# Side-chain substitutions in a nanobody directed at a DUF1905 protein

The nanobody covered a mixed surface on a DUF1905 domain-containing protein from Actinomycetota: an acidic helix, a loop rich in proline and glycine, and strands bearing aromatic side chains. All structures were computed, and effects on binding were judged from a model's scoring of the interface rather than measured.

Target sequence: MQIEFAAPLWQWQVRTDSWWFVTVPPEHSDELADLPLPPRGFGSIRVRVTVGTTTWTTSVFPSDSNGGYVLPMKKKVREAEKLVPEKPVQVTLETIDV

Starting nanobody: QVQLQESGGGLVQPGGSLRLSCAASGFLFRKFRMYWVRQAPEKGLEWVSTISRKSTYIYYKDSVKGRFTVSRDNAKNTLYLQMNSLKPEDAAQYYCARGAHPIEKGAYRGQGTQVTVSS

The two are predicted to dock like this:
Amino acid sequence: MQIEFAAPLWQWQVRTDSWWFVTVPPEHSDELADLPLPPRGFGSIRVRVTVGTTTWTTSVFPSDSNGGYVLPMKKKVREAEKLVPEKPVQVTLETIDV
Amino acid sequence: QVQLQESGGGLVQPGGSLRLSCAASGFLFRKFRMYWVRQAPEKGLEWVSTISRKSTYIYYKDSVKGRFTVSRDNAKNTLYLQMNSLKPEDAAQYYCARGAHPIEKGAYRGQGTQVTVSS
């Protein structure tokens, strides 16, 4: 399954650590959540992600109380693609091992 | 705040039945896969069952298939586990769980409910 979307980069700060994410839009998050996921994985999904010229593998996770999936945006990717909160990030996700 | 509260445990004889409930609040229950896990004394946490958010995909540990039935009522924000033909090996603290968060680690779960099977 492959999805394309634009989403804002946002920061989550816990104590002294900060983390950066994009949220998968609701309609795509519902499609991901309805996949026949492995019984014991607790809902995370392995994905291949492309942003600009960078492609990497990671997982998306069921997010907070609203059920949307979140994609961690690693520092190396944010720096390589010059990502800023003011501009939506263009994302291509491909599910793997599903 | 995510809250999960299990109930319905108790003492039963081998072959008996129990129905566990899990009341959920603080999140959109209907949007999440839900899980039953259990822990016996001096054992690790053991997966028991998984149910998808629309009940389309339902999975059981092999040793409970045909005896246990998981269900959910999304209108009542409640997860259930019907346990029939209980065996001594099923005795454990039973927890309902919601999926992992990337930073908070592990699944959210309640305090559990005790199932005891005495001979």

Numbering is sequential along each chain and follows no antibody scheme. Residues belong to the nanobody unless marked as the target's. Each design was built on and compared with the reference, the best design up to that point.

## F32W + I103P + K105F

F32W + I103P + K105F was predicted to bind better than the starting nanobody and became the reference. In CDR3, K105 had lacked a stable partner, whereas F105 lay against target W19 and F61. P103 kept the isoleucine's contacts with target W12 and W19 but not target F21.

In CDR1, W32 stayed on target P62 and exchanged target S65 and G67 for S63 and D64. F27 and L28 lost their contacts with target S65, while R98 gained a salt bridge to target D64. The added aromatic packing plausibly helped, although this comparison could not apportion the gain.

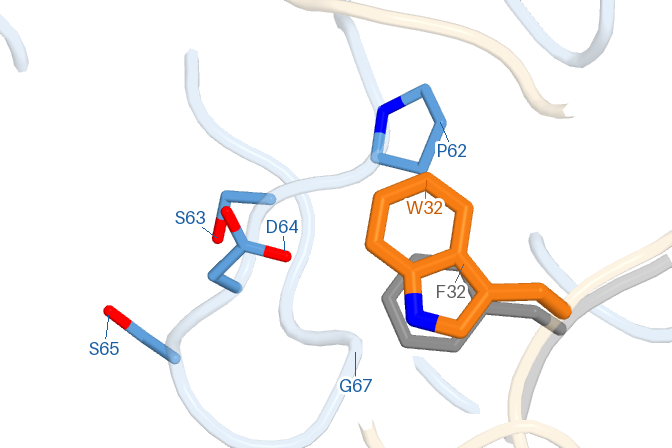
F32W is shown with target P62, S63, D64, S65 and G67, with the old side chain gray, the new one orange and target residues blue. The close-ups each come from a single predicted structure, whose polar contacts are dashed; the text goes by what most predictions agree on, which may be fewer bonds.

## G106L

G106L came out behind in the prediction. The CDR3 glycine had only grazed target F42, and leucine found no lasting contact in return for its bulk. A new contact between H101 and target V70 did not offset the change.

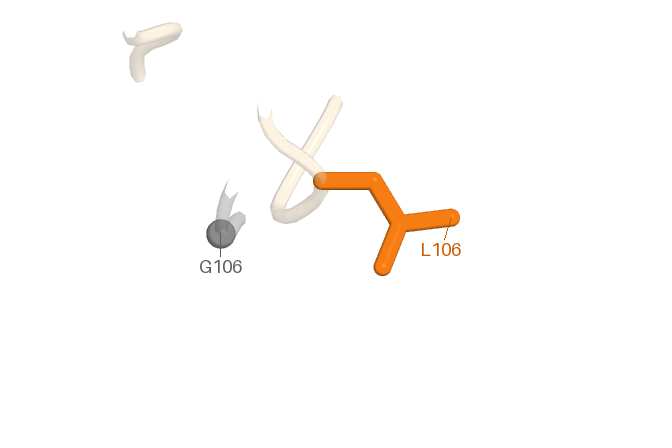
G106L is shown with no target residue near enough to draw.

## F105L

Predicted affinity was far lower with F105L. Leucine retained neither of the ring's contacts with target W19 and F61, although H101 gained one with target F21. Hydrophobicity alone therefore seemed insufficient here, and the reach and flat face of phenylalanine probably mattered.

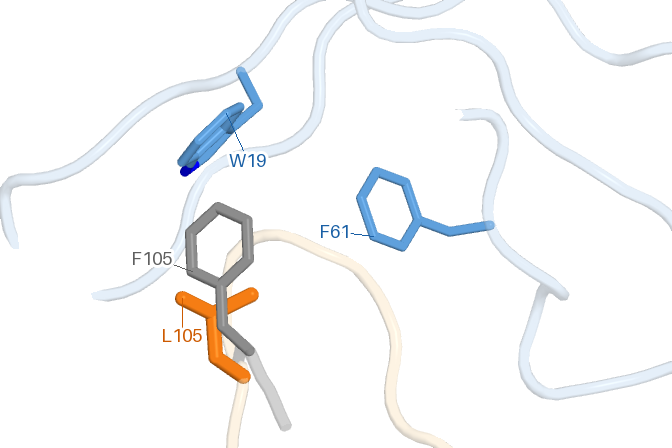
F105L is shown with target W19 and F61.

## F27Y + Y35R + F105L

F27Y + Y35R + F105L was far inferior by the score, and the nanobody could not be placed reliably. F27 had been marginal to the interface, but Y35 had rested on target F42 and hydrogen-bonded to the backbone of target G43. Because F105L had been costly alone, the effects of the two CDR1 substitutions remained unresolved.

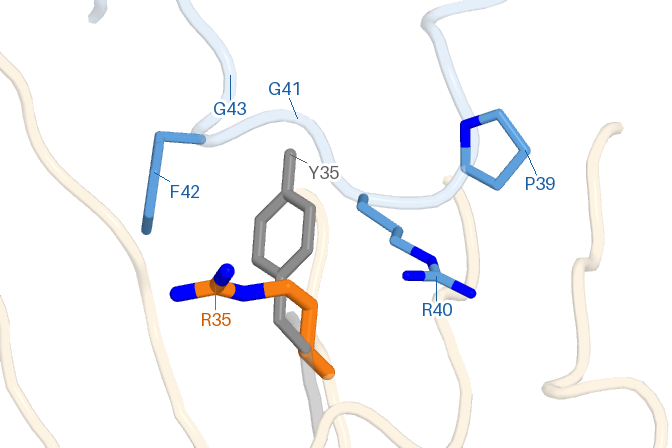
Y35R is shown beside target P39, R40, G41, F42 and G43.

## R33V

The CDR1 substitution R33V was predicted to bind much worse and gave no dependable complex. Arginine had made only glancing contact with target L37 and G43, too little to explain so large a loss.

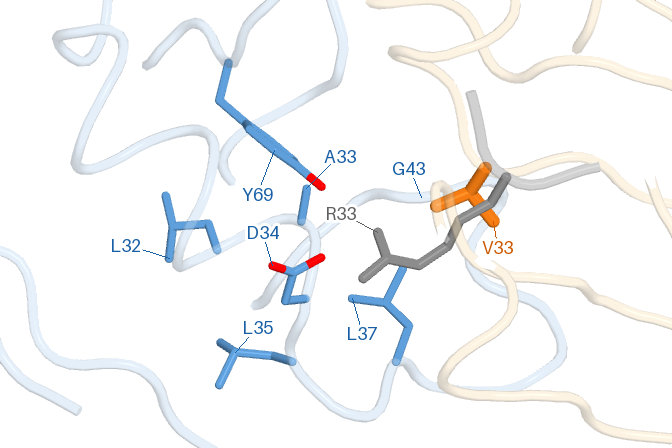
R33V is shown among target residues including A33, L37, G43 and Y69.

## G106A

G106A fell far behind in the prediction, leaving the binding orientation uncertain. The glycine's faint contact with target F42 did not explain this, and simple crowding seemed unlikely because the larger leucine had cost less.

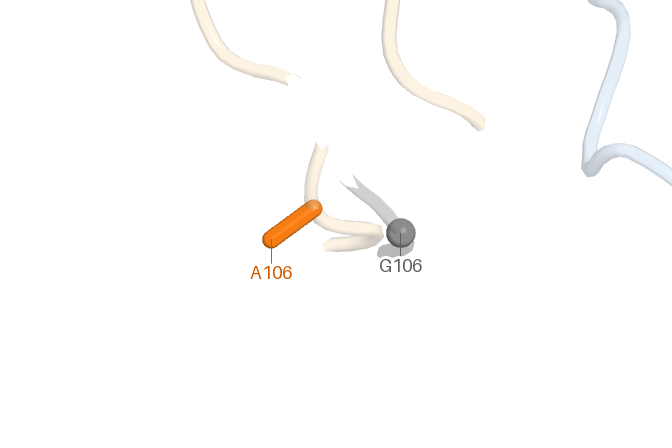
G106A is shown laid onto the earlier design's pose, with no target residue near enough to draw.

## W32T + R33I + P103D

With W32T + R33I + P103D, predicted affinity was much lower and no reliable pose emerged. The design removed the tryptophan covering target P62, S63 and D64, shortened the lightly engaged residue 33, and put a charge where proline had met target W12 and W19. Burying a carboxylate against those rings would probably be unfavorable, but any of the substitutions could have contributed.

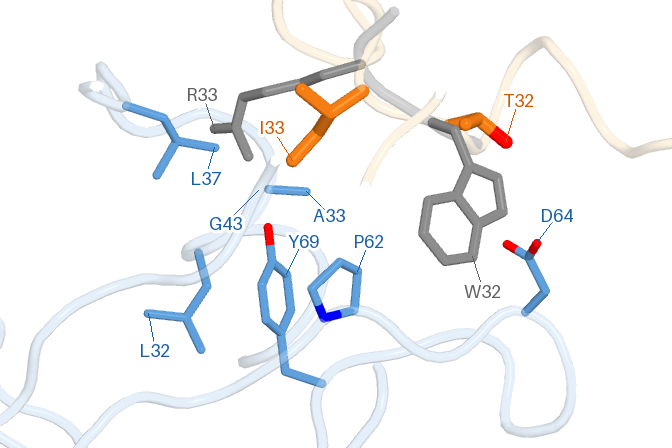
R33I and W32T are shown with target residues including A33, L37, P62 and D64.

## P103R + E104R + G106I

P103R + E104R + G106I was markedly inferior by the score. R103 kept target W19 but lost target W12, and neither R104 nor I106 found a steady partner. H101 also left target S63, and F105 left target W19 and F61, suggesting that CDR3 as a whole had been disturbed.

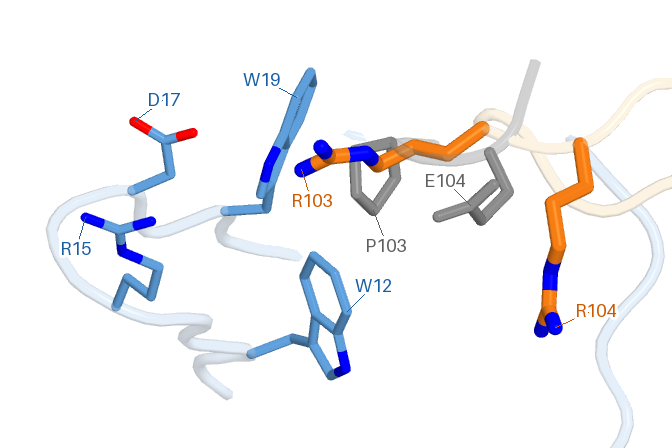
P103R and E104R are shown with target W12, R15, D17 and W19.

## P103S

P103S alone was predicted to bind far worse. Serine still touched target W12, but both it and F105 lost target W19. Y35 also slipped off target F42 and moved its hydrogen bond from the backbone of target G43 to that of G41. Proline may thus have supplied both a nonpolar surface and a loop shape that positioned its neighbors.

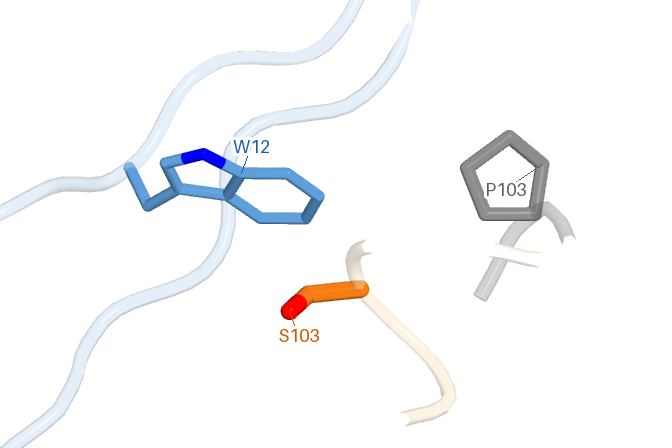
P103S is shown with target W12, with the old binder laid onto the new pose.

## R33W

R33W came out ahead in the prediction and was carried into the reference. Where arginine had merely brushed the target, tryptophan packed against target P36 and L37 and hydrogen-bonded to the backbone of target A33. Elsewhere, H101 gained target V70 and F105 lost target F61. The indole appeared to suit this junction of helix and loop by combining reach, a broad nonpolar face and a hydrogen-bond donor. Valine, though hydrophobic, had offered neither the reach nor the donor.

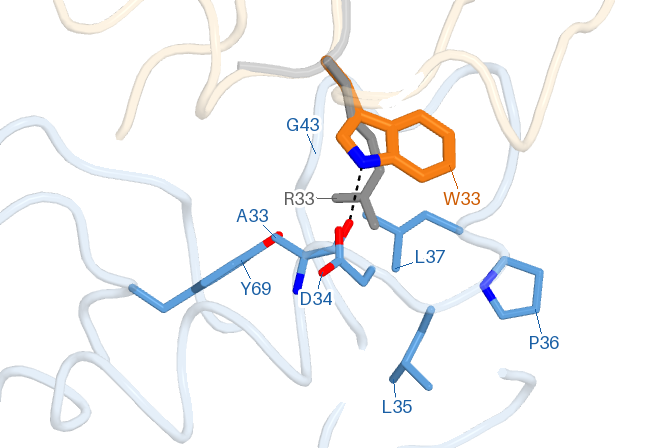
R33W is shown with target residues including A33, P36 and L37.

## W32L + Y35R + Y59L

W32L + Y35R + Y59L had a far lower predicted affinity, with no trustworthy placement. It removed the rings that had met target P62 to D64, target F42 and target P39, respectively, along with the hydroxyl through which Y35 could bond to the target backbone. Lost aromatic packing was a likely cause, though no single position could be blamed.

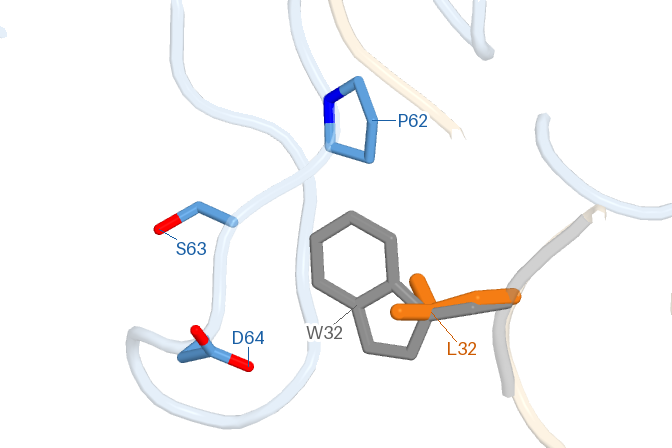
W32L is shown laid onto the earlier design's pose, beside target P62, S63 and D64.

## G106K

G106K was about level with the reference by the score and was not adopted. Lysine made no persistent contact, while F105 regained target F61. Glycine was therefore dispensable in this background. The contacts did not reveal why lysine was tolerated when alanine and leucine, tested before R33W, had not been.

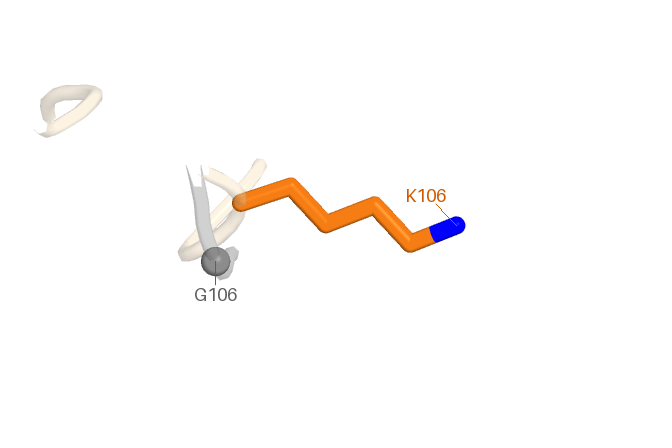
G106K is shown without target residues, none being close enough to draw.

## W32F + H101F + P103I

W32F + H101F + P103I finished far behind in the prediction and yielded no well-defined complex. It restored the starting residues at positions 32 and 103 and replaced a histidine lying against target F61, S63 and V70. Phenylalanine may have fitted that partly polar site poorly, but its effect could not be separated from the reversions.

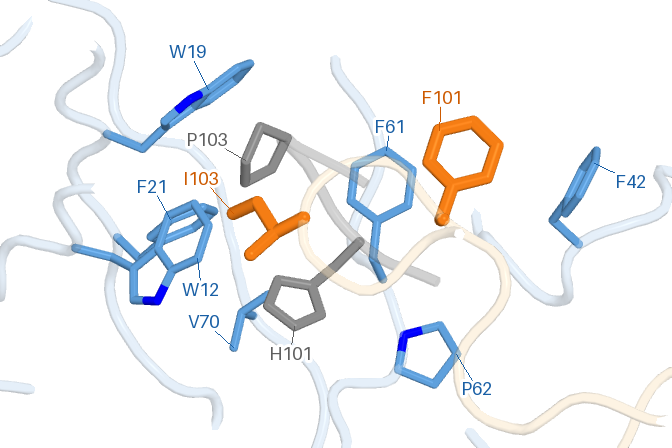
H101F and P103I are shown with target residues including W12, W19, F61 and V70.

## T50I + K54R + A100M

Much worse binding was predicted for T50I + K54R + A100M, whose pose was unresolved. In CDR2, T50 had packed against target P39 and hydrogen-bonded to its backbone, and K54 had paired with target D34. Arginine preserved the charge, but isoleucine lacked the hydroxyl. Methionine might also have crowded the space where A100 had skimmed target F61 and P62.

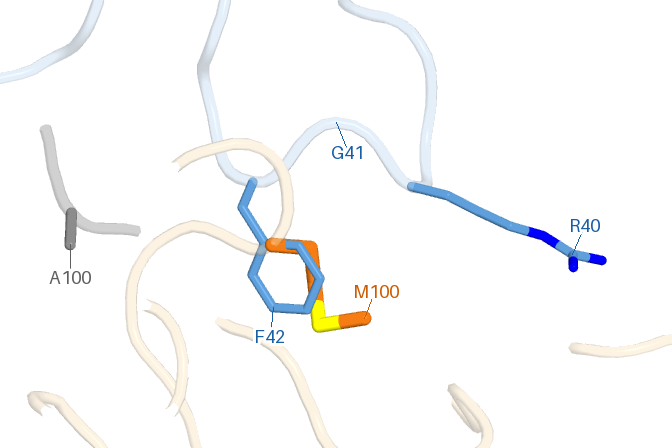
A100M is shown laid onto the earlier design's pose, near target R40, G41 and F42.

## A97K + A100V + H101A

A97K + A100V + H101A was inferior by the score. K97 engaged target F42 more fully than alanine had, but A107 lost that ring, and V100 made only light contacts. A101 gave up the histidine's packing on target F61, S63 and V70, which may have outweighed any gain.

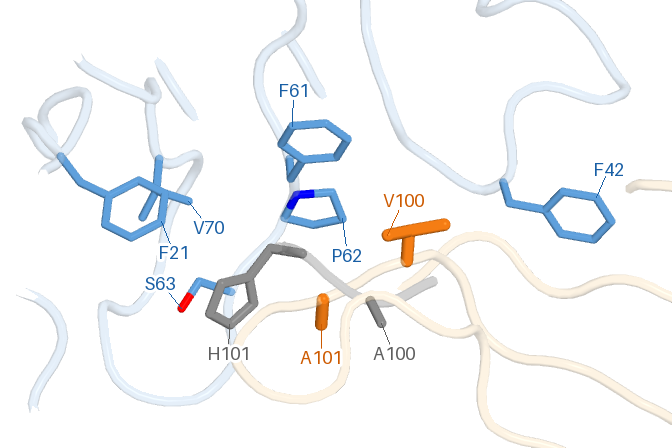
H101A and A100V are shown with target F21, F42, F61, P62, S63 and V70.

## G99A + G106K + A107I

Predicted affinity was higher with G99A + G106K + A107I, which became the reference. A99 packed against target F42, which glycine had scarcely reached, and I107 kept its contact there with a larger side chain. K106 again had no stable partner.

Elsewhere, L28 gained target N66, Y59 hydrogen-bonded to the backbone of target L37, P102 moved from target W19 to F21, and H101 lost target F61 and V70. Since G106K alone had been neutral, tighter enclosure of target F42 was a reasonable explanation, although positions 99 and 107 were not tested separately.

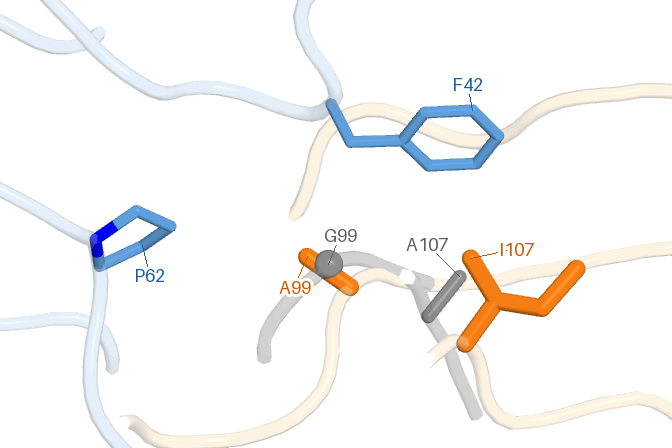
G99A and A107I are shown with target F42 and P62.

## K31H + H101F + P103L

K31H + H101F + P103L was far inferior by the score and could not be positioned with confidence. K31 had formed a salt bridge with target D30, which a mostly neutral histidine would be unlikely to maintain. H101 had met target S63 and D64, and P103 target W12 and W19, so the loss could have arisen at several sites.

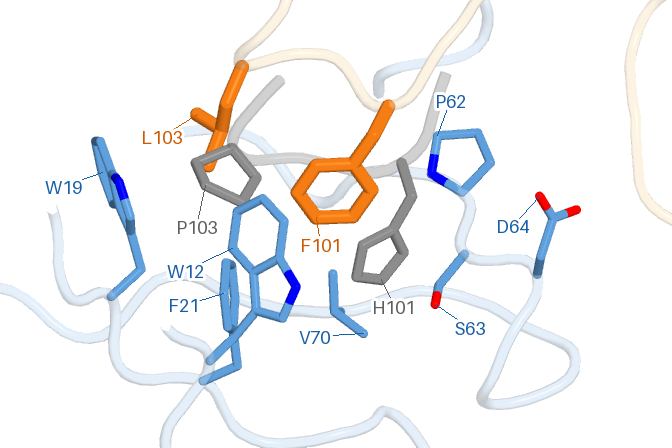
H101F and P103L are shown with target residues including W12, W19, S63 and D64.

## F32W + R33W + G99A + I103P + K105F + G106K + A107I

The best design overall carried these seven substitutions. Its interface was modelled with confidence, and it was predicted to bind far better than the starting nanobody.

Final nanobody: QVQLQESGGGLVQPGGSLRLSCAASGFLFRKWWMYWVRQAPEKGLEWVSTISRKSTYIYYKDSVKGRFTVSRDNAKNTLYLQMNSLKPEDAAQYYCARAAHPPEFKIYRGQGTQVTVSS

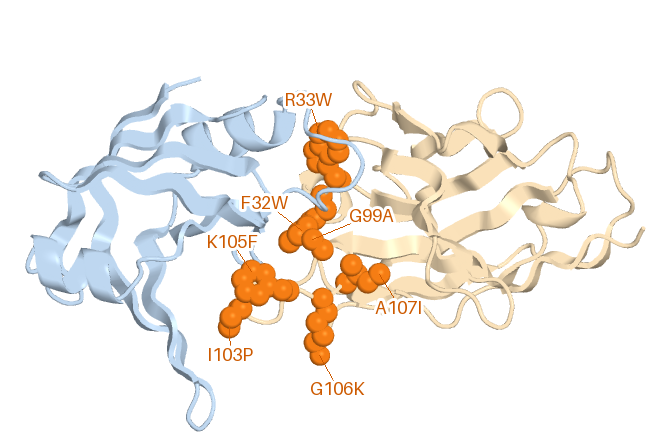
The final complex is shown with the target pale blue, the binder pale orange and the side chains that differ from the start as orange spheres.

The predictions favored broad aromatic side chains, most clearly W33 against target A33 and L37, and F105 against target W19 and F61. They also favored proline at position 103, beside target W12 and W19. Single substitutions supported these three choices. Support for W32 on target P62 and S63, and for nonpolar A99 and I107 around target F42, came only from combined changes.

Retained residues supplied the rest of the modelled interface. K31, R53 and K54 presented positive charge to target D30 and D34, as R98 did to target D64. Y35, T50 and Y59 hydrogen-bonded to the backbone of the target's proline-rich loop, with W47 and Y57 packing alongside, while H101 and P102 lay on the target's strands.

The predictions disfavored valine at position 33, serine at 103, leucine at 105, and alanine or leucine at 106, although lysine was tolerated there. Every design containing Y35R or replacing H101 also fell behind, always alongside other substitutions, so keeping Y35 and H101 was the cautious choice.